# Fitting a nanobody to a putative Bdellovibrio acetyltransferase

How does a binder grip a surface where nonpolar patches lie among charged and polar groups? This site on a putative acetyltransferase from Bdellovibrio mixes proline, leucine and phenylalanine with serine, lysine and glutamate, mostly on helices and loops. A nanobody must cover the greasy parts without stranding polar groups away from water.

Target sequence: MKVENRLNDKFVLAIPGAGEGVLSYRRGRNNALDLYSTVVPEAARGQNLGDKLVRAALDFAKQEGVKVIPTCPYVAHWFSKHPEESGMLL

Starting nanobody: QLQLVESGGGLVQAGGSMRLSCAASGSISGYVMGWHRQAPGKQRELVAAINDKGTYPDDSVKGRFTISRDNTKNTVYLQMNSLKVEDTAVYYCARIGFGYGLRRYWGQGTQVTVSS

Predicted structure:
Amino acid sequence: MKVENRLNDKFVLAIPGAGEGVLSYRRGRNNALDLYSTVVPEAARGQNLGDKLVRAALDFAKQEGVKVIPTCPYVAHWFSKHPEESGMLL
Amino acid sequence: QLQLVESGGGLVQAGGSMRLSCAASGSISGYVMGWHRQAPGKQRELVAAINDKGTYPDDSVKGRFTISRDNTKNTVYLQMNSLKVEDTAVYYCARIGFGYGLRRYWGQGTQVTVSS
């Protein structure tokens, strides 16, 4: 399944039979992606949806040459488990 | 308020070695710690990170630089070997915070200058 980027609003991952995972963002300081809310349907938990959403946001940030701000607690925790991506943090 | 103080920088000839230290005024156990660097006119980049699971050097320094820590001394180290002129930068220590009100702490930096 493929993550959709609704520009300047959110990353969306639709899950057949379970709804959608959403990672909402806005532009912050230095045009960084401020990743401020992550919502994953209860029925879809355990399918690594949050990981897929965060990685899509990082790919987009890399393409734009910008950093990210891990405002959402889920995203902050994700970076604690993926230190190799710490260079993407503003 | 956590403070991070880097030391050990200076002038070194290419091919040489240098060890940086980062003394934290509080606990580093359970956190992601990292060394970053910024050369003039360039964006700050990750050099190496460390957590409870292991170490994560950037590809540009893999095999030459080693990050380590001593949680009892609240200190993070960067051993830099086979130094190149392109390693010249200000090196910063960082601690990544967790939870609401996410806070990263940065040191003031230590200059590393590699001469040919």

Nothing here is measured in a lab: every structure is predicted, and every effect is judged by computation. Numbering is sequential along each chain and follows no antibody scheme. The starting nanobody is the first running best.

## Design 1: isoleucine in place of Asn51

Problem: The binder's Asn51, in CDR2, rests against the target's Pro83. What does nonpolar isoleucine do here?

Solution: The design ranks lower, and the change is dropped. No reliable binding pose emerges, so the cause is uncertain, but a branched side chain may fit this spot poorly.

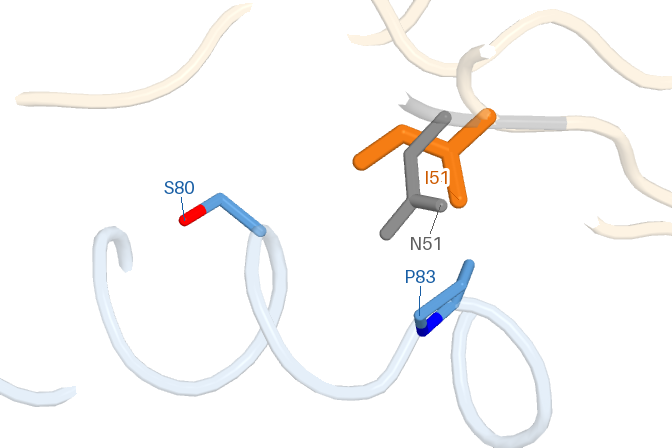
Isoleucine (orange) in place of Asn51 (gray), with target Ser80 and Pro83 (blue). The close-ups each come from a single predicted structure, whose polar contacts are dashed; the discussion ignores those that don't recur across predictions.

## Design 2: glutamate in place of Arg104

Problem: Arg104, in the binder's CDR3, hydrogen-bonds to the backbone of target Leu89 and Leu90 and lies against Leu89. What follows from reversing its charge?

Solution: Computed binding goes down, so arginine stays. The variant cannot be placed with confidence. Glutamate's carboxylate donates no hydrogen bonds, which may make it a poor partner for this stretch of backbone.

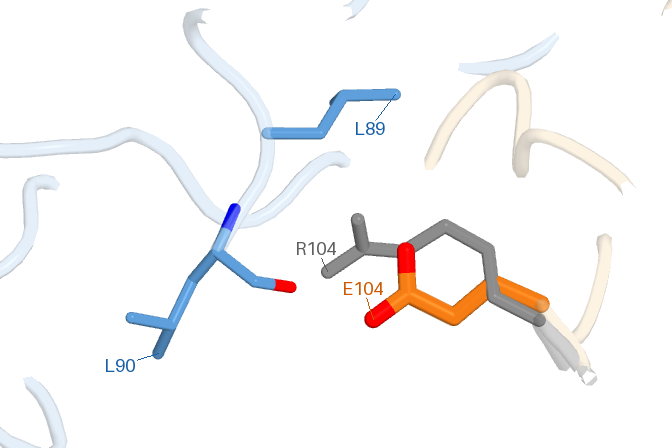
Glutamate in place of Arg104, overlaid on the earlier pose, with target Leu89 and Leu90.

## Design 3: arginine in place of Tyr56

Problem: The binder's Tyr56, in CDR2, covers target Pro83 and Glu84. How does a positive side chain fare beside that glutamate?

Solution: This change is expected to hurt and is set aside. The prediction settles on no clear pose. Any attraction to Glu84 probably fails to replace the packing of a flat ring against proline.

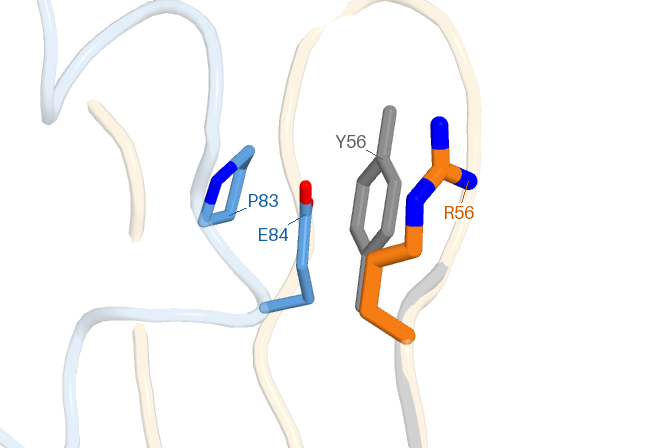
Arginine in place of Tyr56, overlaid on the earlier pose, with target Pro83 and Glu84.

## Design 4: isoleucine in place of Val32

Problem: Val32, in the binder's CDR1, touches target Pro83. Does one more carbon matter?

Solution: The design ranks higher and becomes the running best. Ile32 reaches target Ser80 as well as Pro83, while the binder's Phe98 gains contact with target Ala76, Phe79 and Leu89. The extra carbon may fill a gap and help seat CDR3.

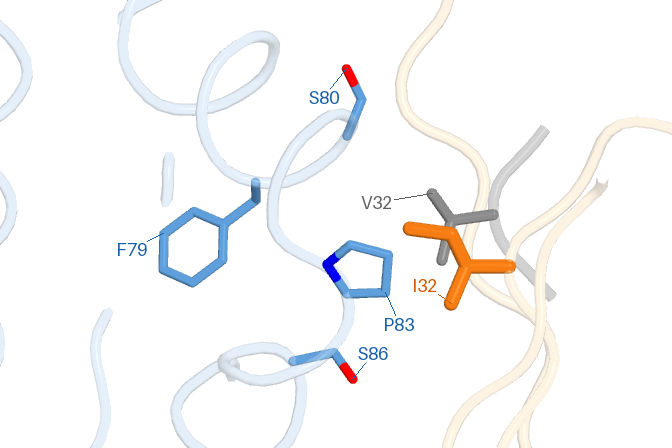
Isoleucine in place of Val32, with target Phe79, Ser80, Pro83 and Ser86.

## Design 5: isoleucine in place of Tyr56

Problem: With Ile32 carried forward, the binder's Tyr56 still lies on target Pro83 and Glu84. What happens with an aliphatic side chain there?

Solution: Computed binding goes down sharply, and tyrosine stays. No dependable pose is found. Hydrophobicity alone seems insufficient, perhaps because isoleucine lacks the ring's broad face.

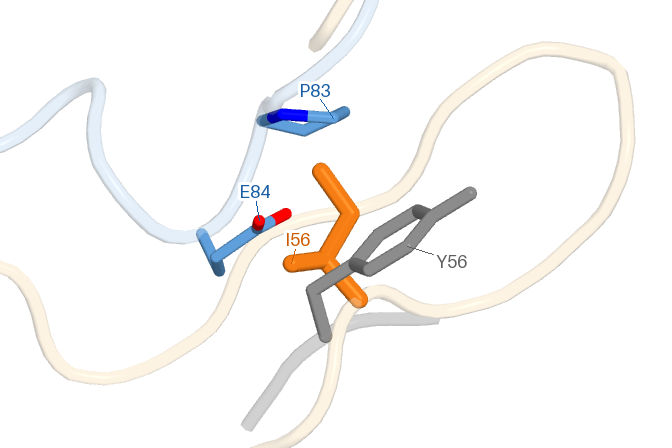
Isoleucine in place of Tyr56, overlaid on the earlier pose, with target Pro83 and Glu84.

## Design 6: glutamine in place of Arg104

Problem: In the running best, Arg104 hydrogen-bonds to the backbone of target Leu90. How does a neutral amide compare?

Solution: The change is expected to enhance affinity and joins Ile32 in the running best. Gln104 keeps the bond to Leu90, and the binder's Leu102 takes over from Phe98 in touching target Leu89. Together with the glutamate result, this suggests that donating a hydrogen bond matters more here than carrying a positive charge.

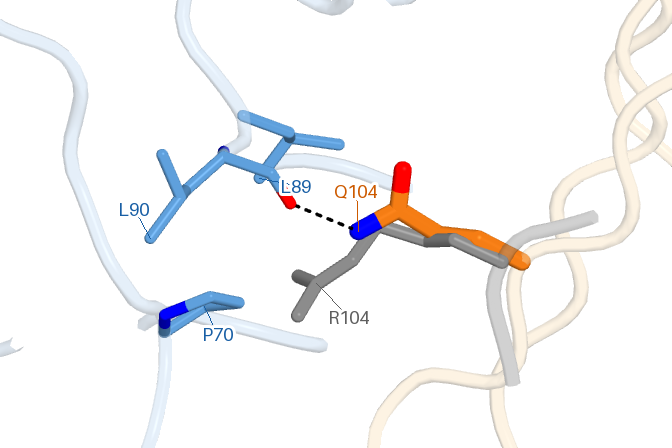
Glutamine in place of Arg104, with target Pro70, Leu89 and Leu90.

## Design 7: phenylalanine in place of Ile32

Problem: The binder's Ile32 sits against target Ser80 and Pro83. What does a larger, aromatic side chain do?

Solution: It ranks far worse and is not kept. The binder's position becomes uncertain, plausibly because the rigid ring overfills the space that isoleucine occupies.

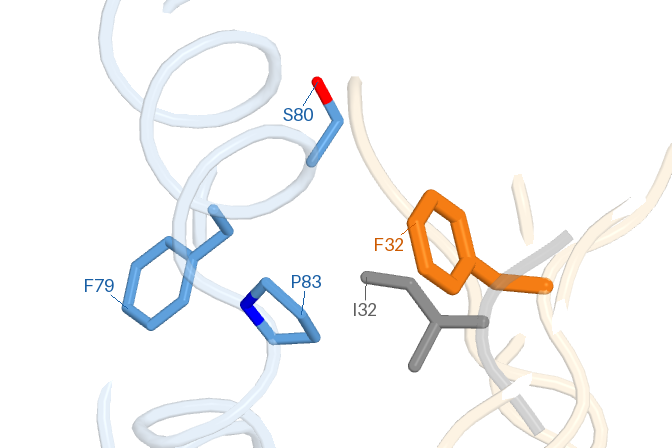
Phenylalanine in place of Ile32, with target Phe79, Ser80 and Pro83.

## Design 8: serine in place of Ala49

Problem: Ala49, in the binder's CDR2, meets target Pro83. What is the effect of adding a hydroxyl?

Solution: The change is expected to reduce affinity greatly, so alanine remains. No convincing pose results. The hydroxyl may give up its water only to face a proline ring that cannot hydrogen-bond with it.

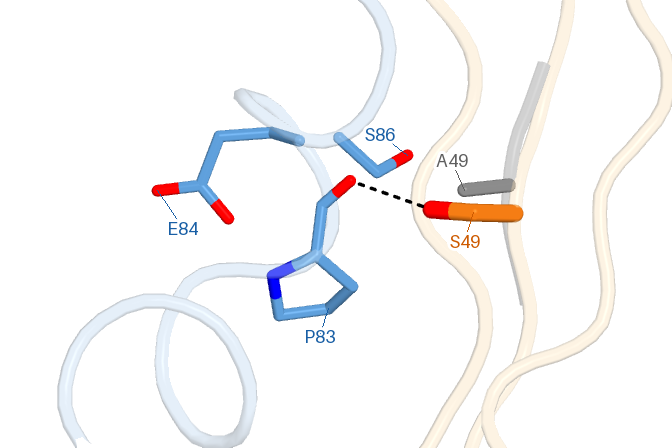
Serine in place of Ala49, with target Pro83, Glu84 and Ser86.

## Design 9: isoleucine in place of Tyr56, alongside Gln104

Problem: The binder's Tyr56 continues to touch target Pro83 and Glu84. Does isoleucine behave differently now that the binder carries Gln104?

Solution: Again it ranks far lower and is discarded, with its pose unresolved. The change in CDR3 apparently cannot make up for losing the ring in CDR2.

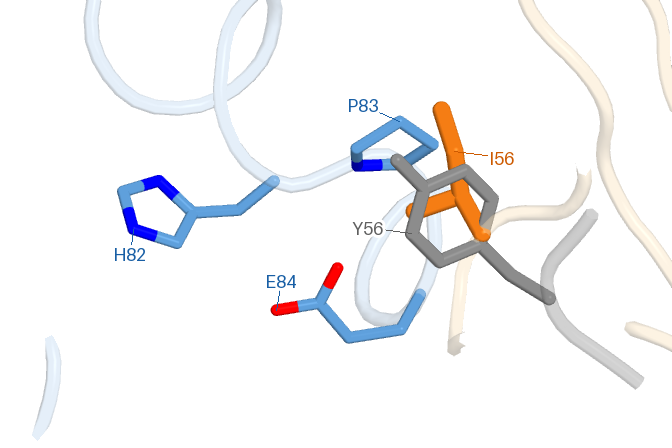
Isoleucine in place of Tyr56, overlaid on the earlier pose, with target His82, Pro83 and Glu84.

## Design 10: valine in place of Ile32

Problem: The binder's Ile32 spans target Ser80 and Pro83. With Gln104 present, what comes of restoring the original valine?

Solution: Computed binding goes down steeply, and isoleucine is retained. The variant has no well-defined pose. Since both valine and phenylalanine trail isoleucine, the position appears to need a closely matched size.

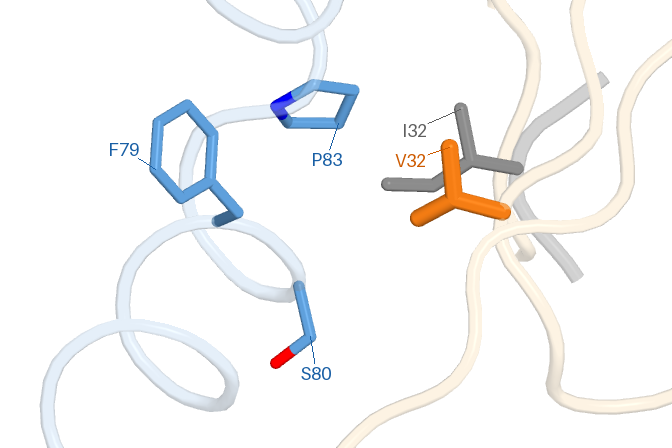
Valine in place of Ile32, with target Phe79, Ser80 and Pro83.

## Design 11: aspartate in place of Gly97

Problem: Gly97, in the binder's CDR3, makes no consistent contact with the target. Does an acidic side chain there make a difference?

Solution: The change is expected to help, and the running best now holds Ile32, Asp97 and Gln104. Asp97 has no regular target partner either, though the binder's framework Arg44 no longer has its charge close to that of target Lys67. Eased repulsion or a stiffer loop may contribute, but direct contacts do not explain the gain.

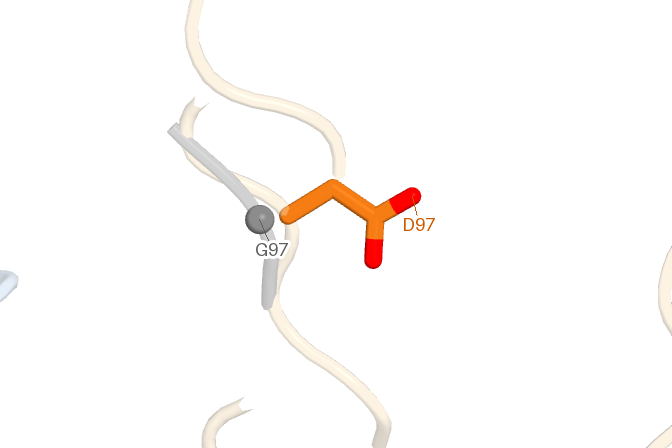
Aspartate in place of Gly97, with no target residue near enough to draw.

## Design 12: aspartate in place of Lys53

Problem: Lys53, in the binder's CDR2, lies near another positive residue, target Lys81. What does making it negative do?

Solution: Computed binding is essentially unchanged, and lysine stays. The like-charge pairing disappears, but Asp53 forms no lasting target contact. Water may already screen the two lysines from each other.

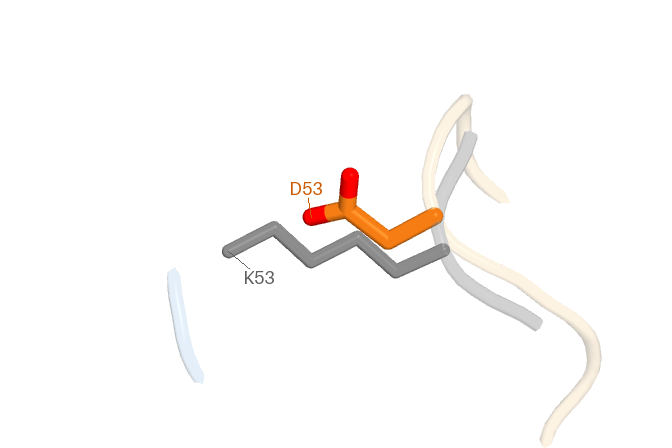
Aspartate in place of Lys53, with no target residue near enough to draw.

## Design 13: tryptophan in place of Ala49

Problem: The binder's Ala49 offers target Pro83 a methyl group. How does a broad indole ring compare?

Solution: The design ranks far lower and is dropped. No trustworthy pose is predicted, and crowding is a likely cause. Given the serine result, this spot seems to favor a residue both small and nonpolar.

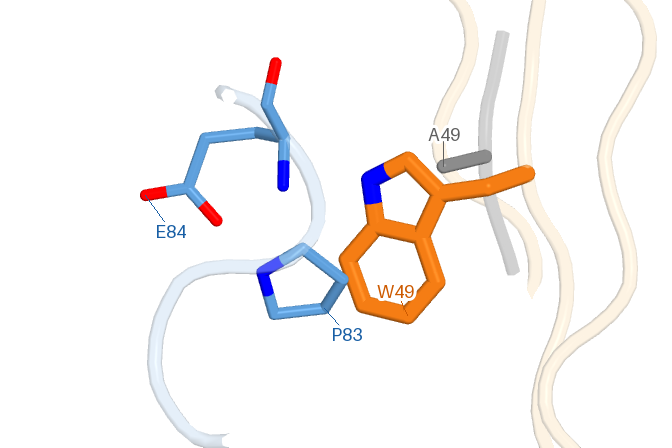
Tryptophan in place of Ala49, with target Pro83 and Glu84.

## Design 14: asparagine in place of Tyr56

Problem: The binder's Tyr56 brings both a ring and a polar group to target Pro83 and Glu84. What happens with a short polar amide?

Solution: This is expected to hurt badly, so tyrosine is kept. The binder cannot be reliably positioned. Charged, aliphatic and polar replacements all fall short, which points to the aromatic ring as the useful feature.

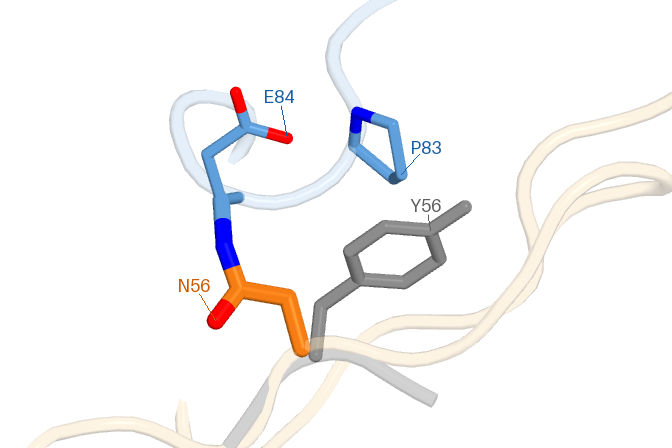
Asparagine in place of Tyr56, with target Pro83 and Glu84.

## Design 15: glutamine in place of Phe98

Problem: Phe98, in the binder's CDR3, leans on Phe79 and Ser80 in a target helix. How does a flexible polar side chain fare?

Solution: The two designs rank about level, and the running best keeps Phe98. Gln98 touches only Ser80, while the binder's Leu102 picks up target Ala76 and Phe79. The binder's Ile96 loses target Leu89, and its Arg44 again nears the charge of target Lys67. The added packing by Leu102 may offset these losses.

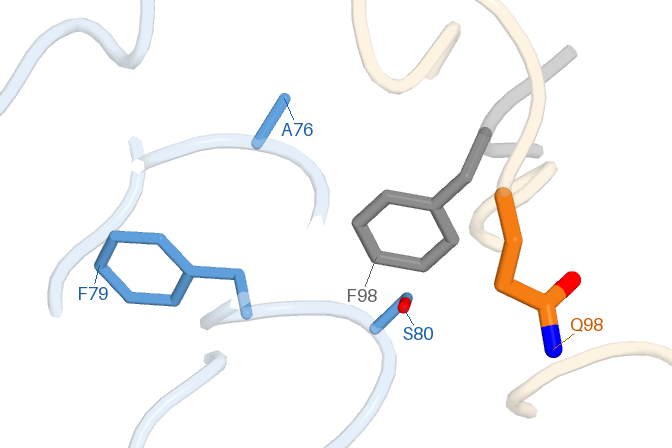
Glutamine in place of Phe98, with target Ala76, Phe79 and Ser80.

## Design 16: aspartate in place of Leu102

Problem: Leu102, in the binder's CDR3, nestles against target Pro70 and Leu89. What does a carboxylate do in that position?

Solution: Computed binding goes down by a wide margin, and leucine stays. Asp102 keeps Pro70 but loses Leu89, while the binder's Phe98 gains target Ala76 and Leu89. That shift probably cannot repay the cost of putting a charge against nonpolar side chains.

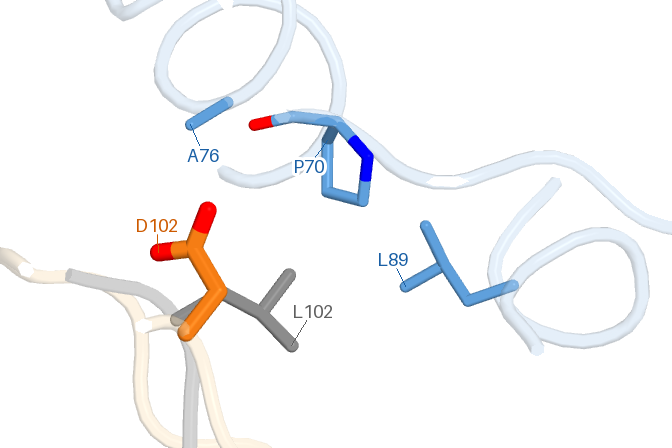
Aspartate in place of Leu102, with target Pro70, Ala76 and Leu89.

## Design 17: leucine in place of Phe98

Problem: The binder's Phe98 contacts target Phe79 and Ser80. What is the effect of a smaller side chain that is still nonpolar?

Solution: The design ranks worse and is not adopted. Leu98 keeps both contacts, and the binder's Gln104 gains a hydrogen bond to the backbone of target Leu89. However, the binder's Ile32 loses Ser80 and its Ile96 loses Leu89. Since glutamine is tolerated, the cause may be leucine's branched shape disturbing its neighbors more than the missing ring.

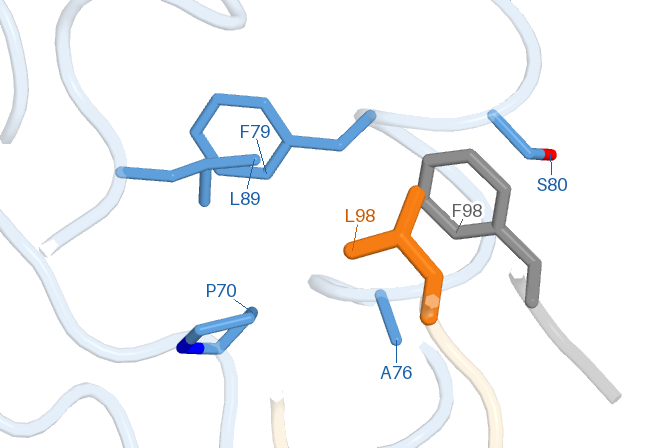
Leucine in place of Phe98, with target Pro70, Ala76, Phe79, Ser80 and Leu89.

## The resulting nanobody

The overall best is design 11, with isoleucine in place of Val32, aspartate in place of Gly97 and glutamine in place of Arg104. It ranks far higher than the starting nanobody, and its interface is predicted with moderate confidence.

Final sequence: QLQLVESGGGLVQAGGSMRLSCAASGSISGYIMGWHRQAPGKQRELVAAINDKGTYPDDSVKGRFTISRDNTKNTVYLQMNSLKVEDTAVYYCARIDFGYGLRQYWGQGTQVTVSS

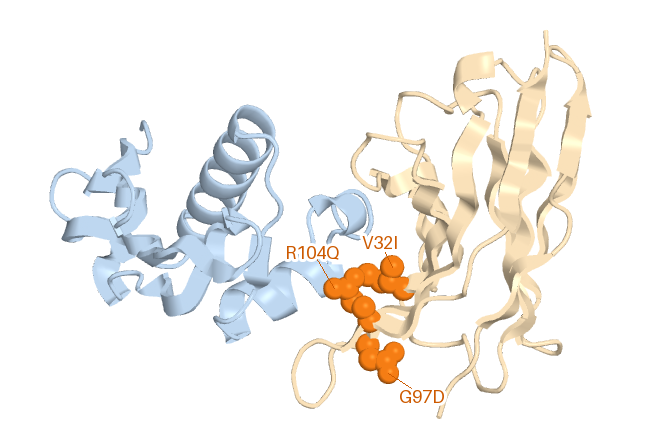
The final complex, with the target pale blue, the binder pale orange and side chains that differ from the start as orange spheres.

## What this target wants from a binder

The predictions favor a close fit around the target's Pro83. On the binder, that means tyrosine's ring at 56, a small nonpolar alanine at 49, a medium-sized isoleucine at 32, and asparagine over isoleucine at 51.

At the target's Pro70, Leu89 and Leu90, they favor nonpolar leucine at binder position 102 and a neutral hydrogen-bond donor, glutamine, at 104. The binder's Ile96 and framework Gln43, Arg44 and Leu46 also touch the target, though their importance is untested. Binder position 98 accepts phenylalanine or glutamine more readily than leucine, and aspartate is preferred to glycine at 97 despite lacking a steady contact.

The predictions argue against bulky rings at binder positions 32 and 49, shortening 32, adding a hydroxyl at 49, removing the ring at 56, and placing negative charge at 102 or 104. Charge complementarity at 53 or 56 brings no computed gain, so fitted packing and hydrogen bonds to the target's backbone appear to count for more.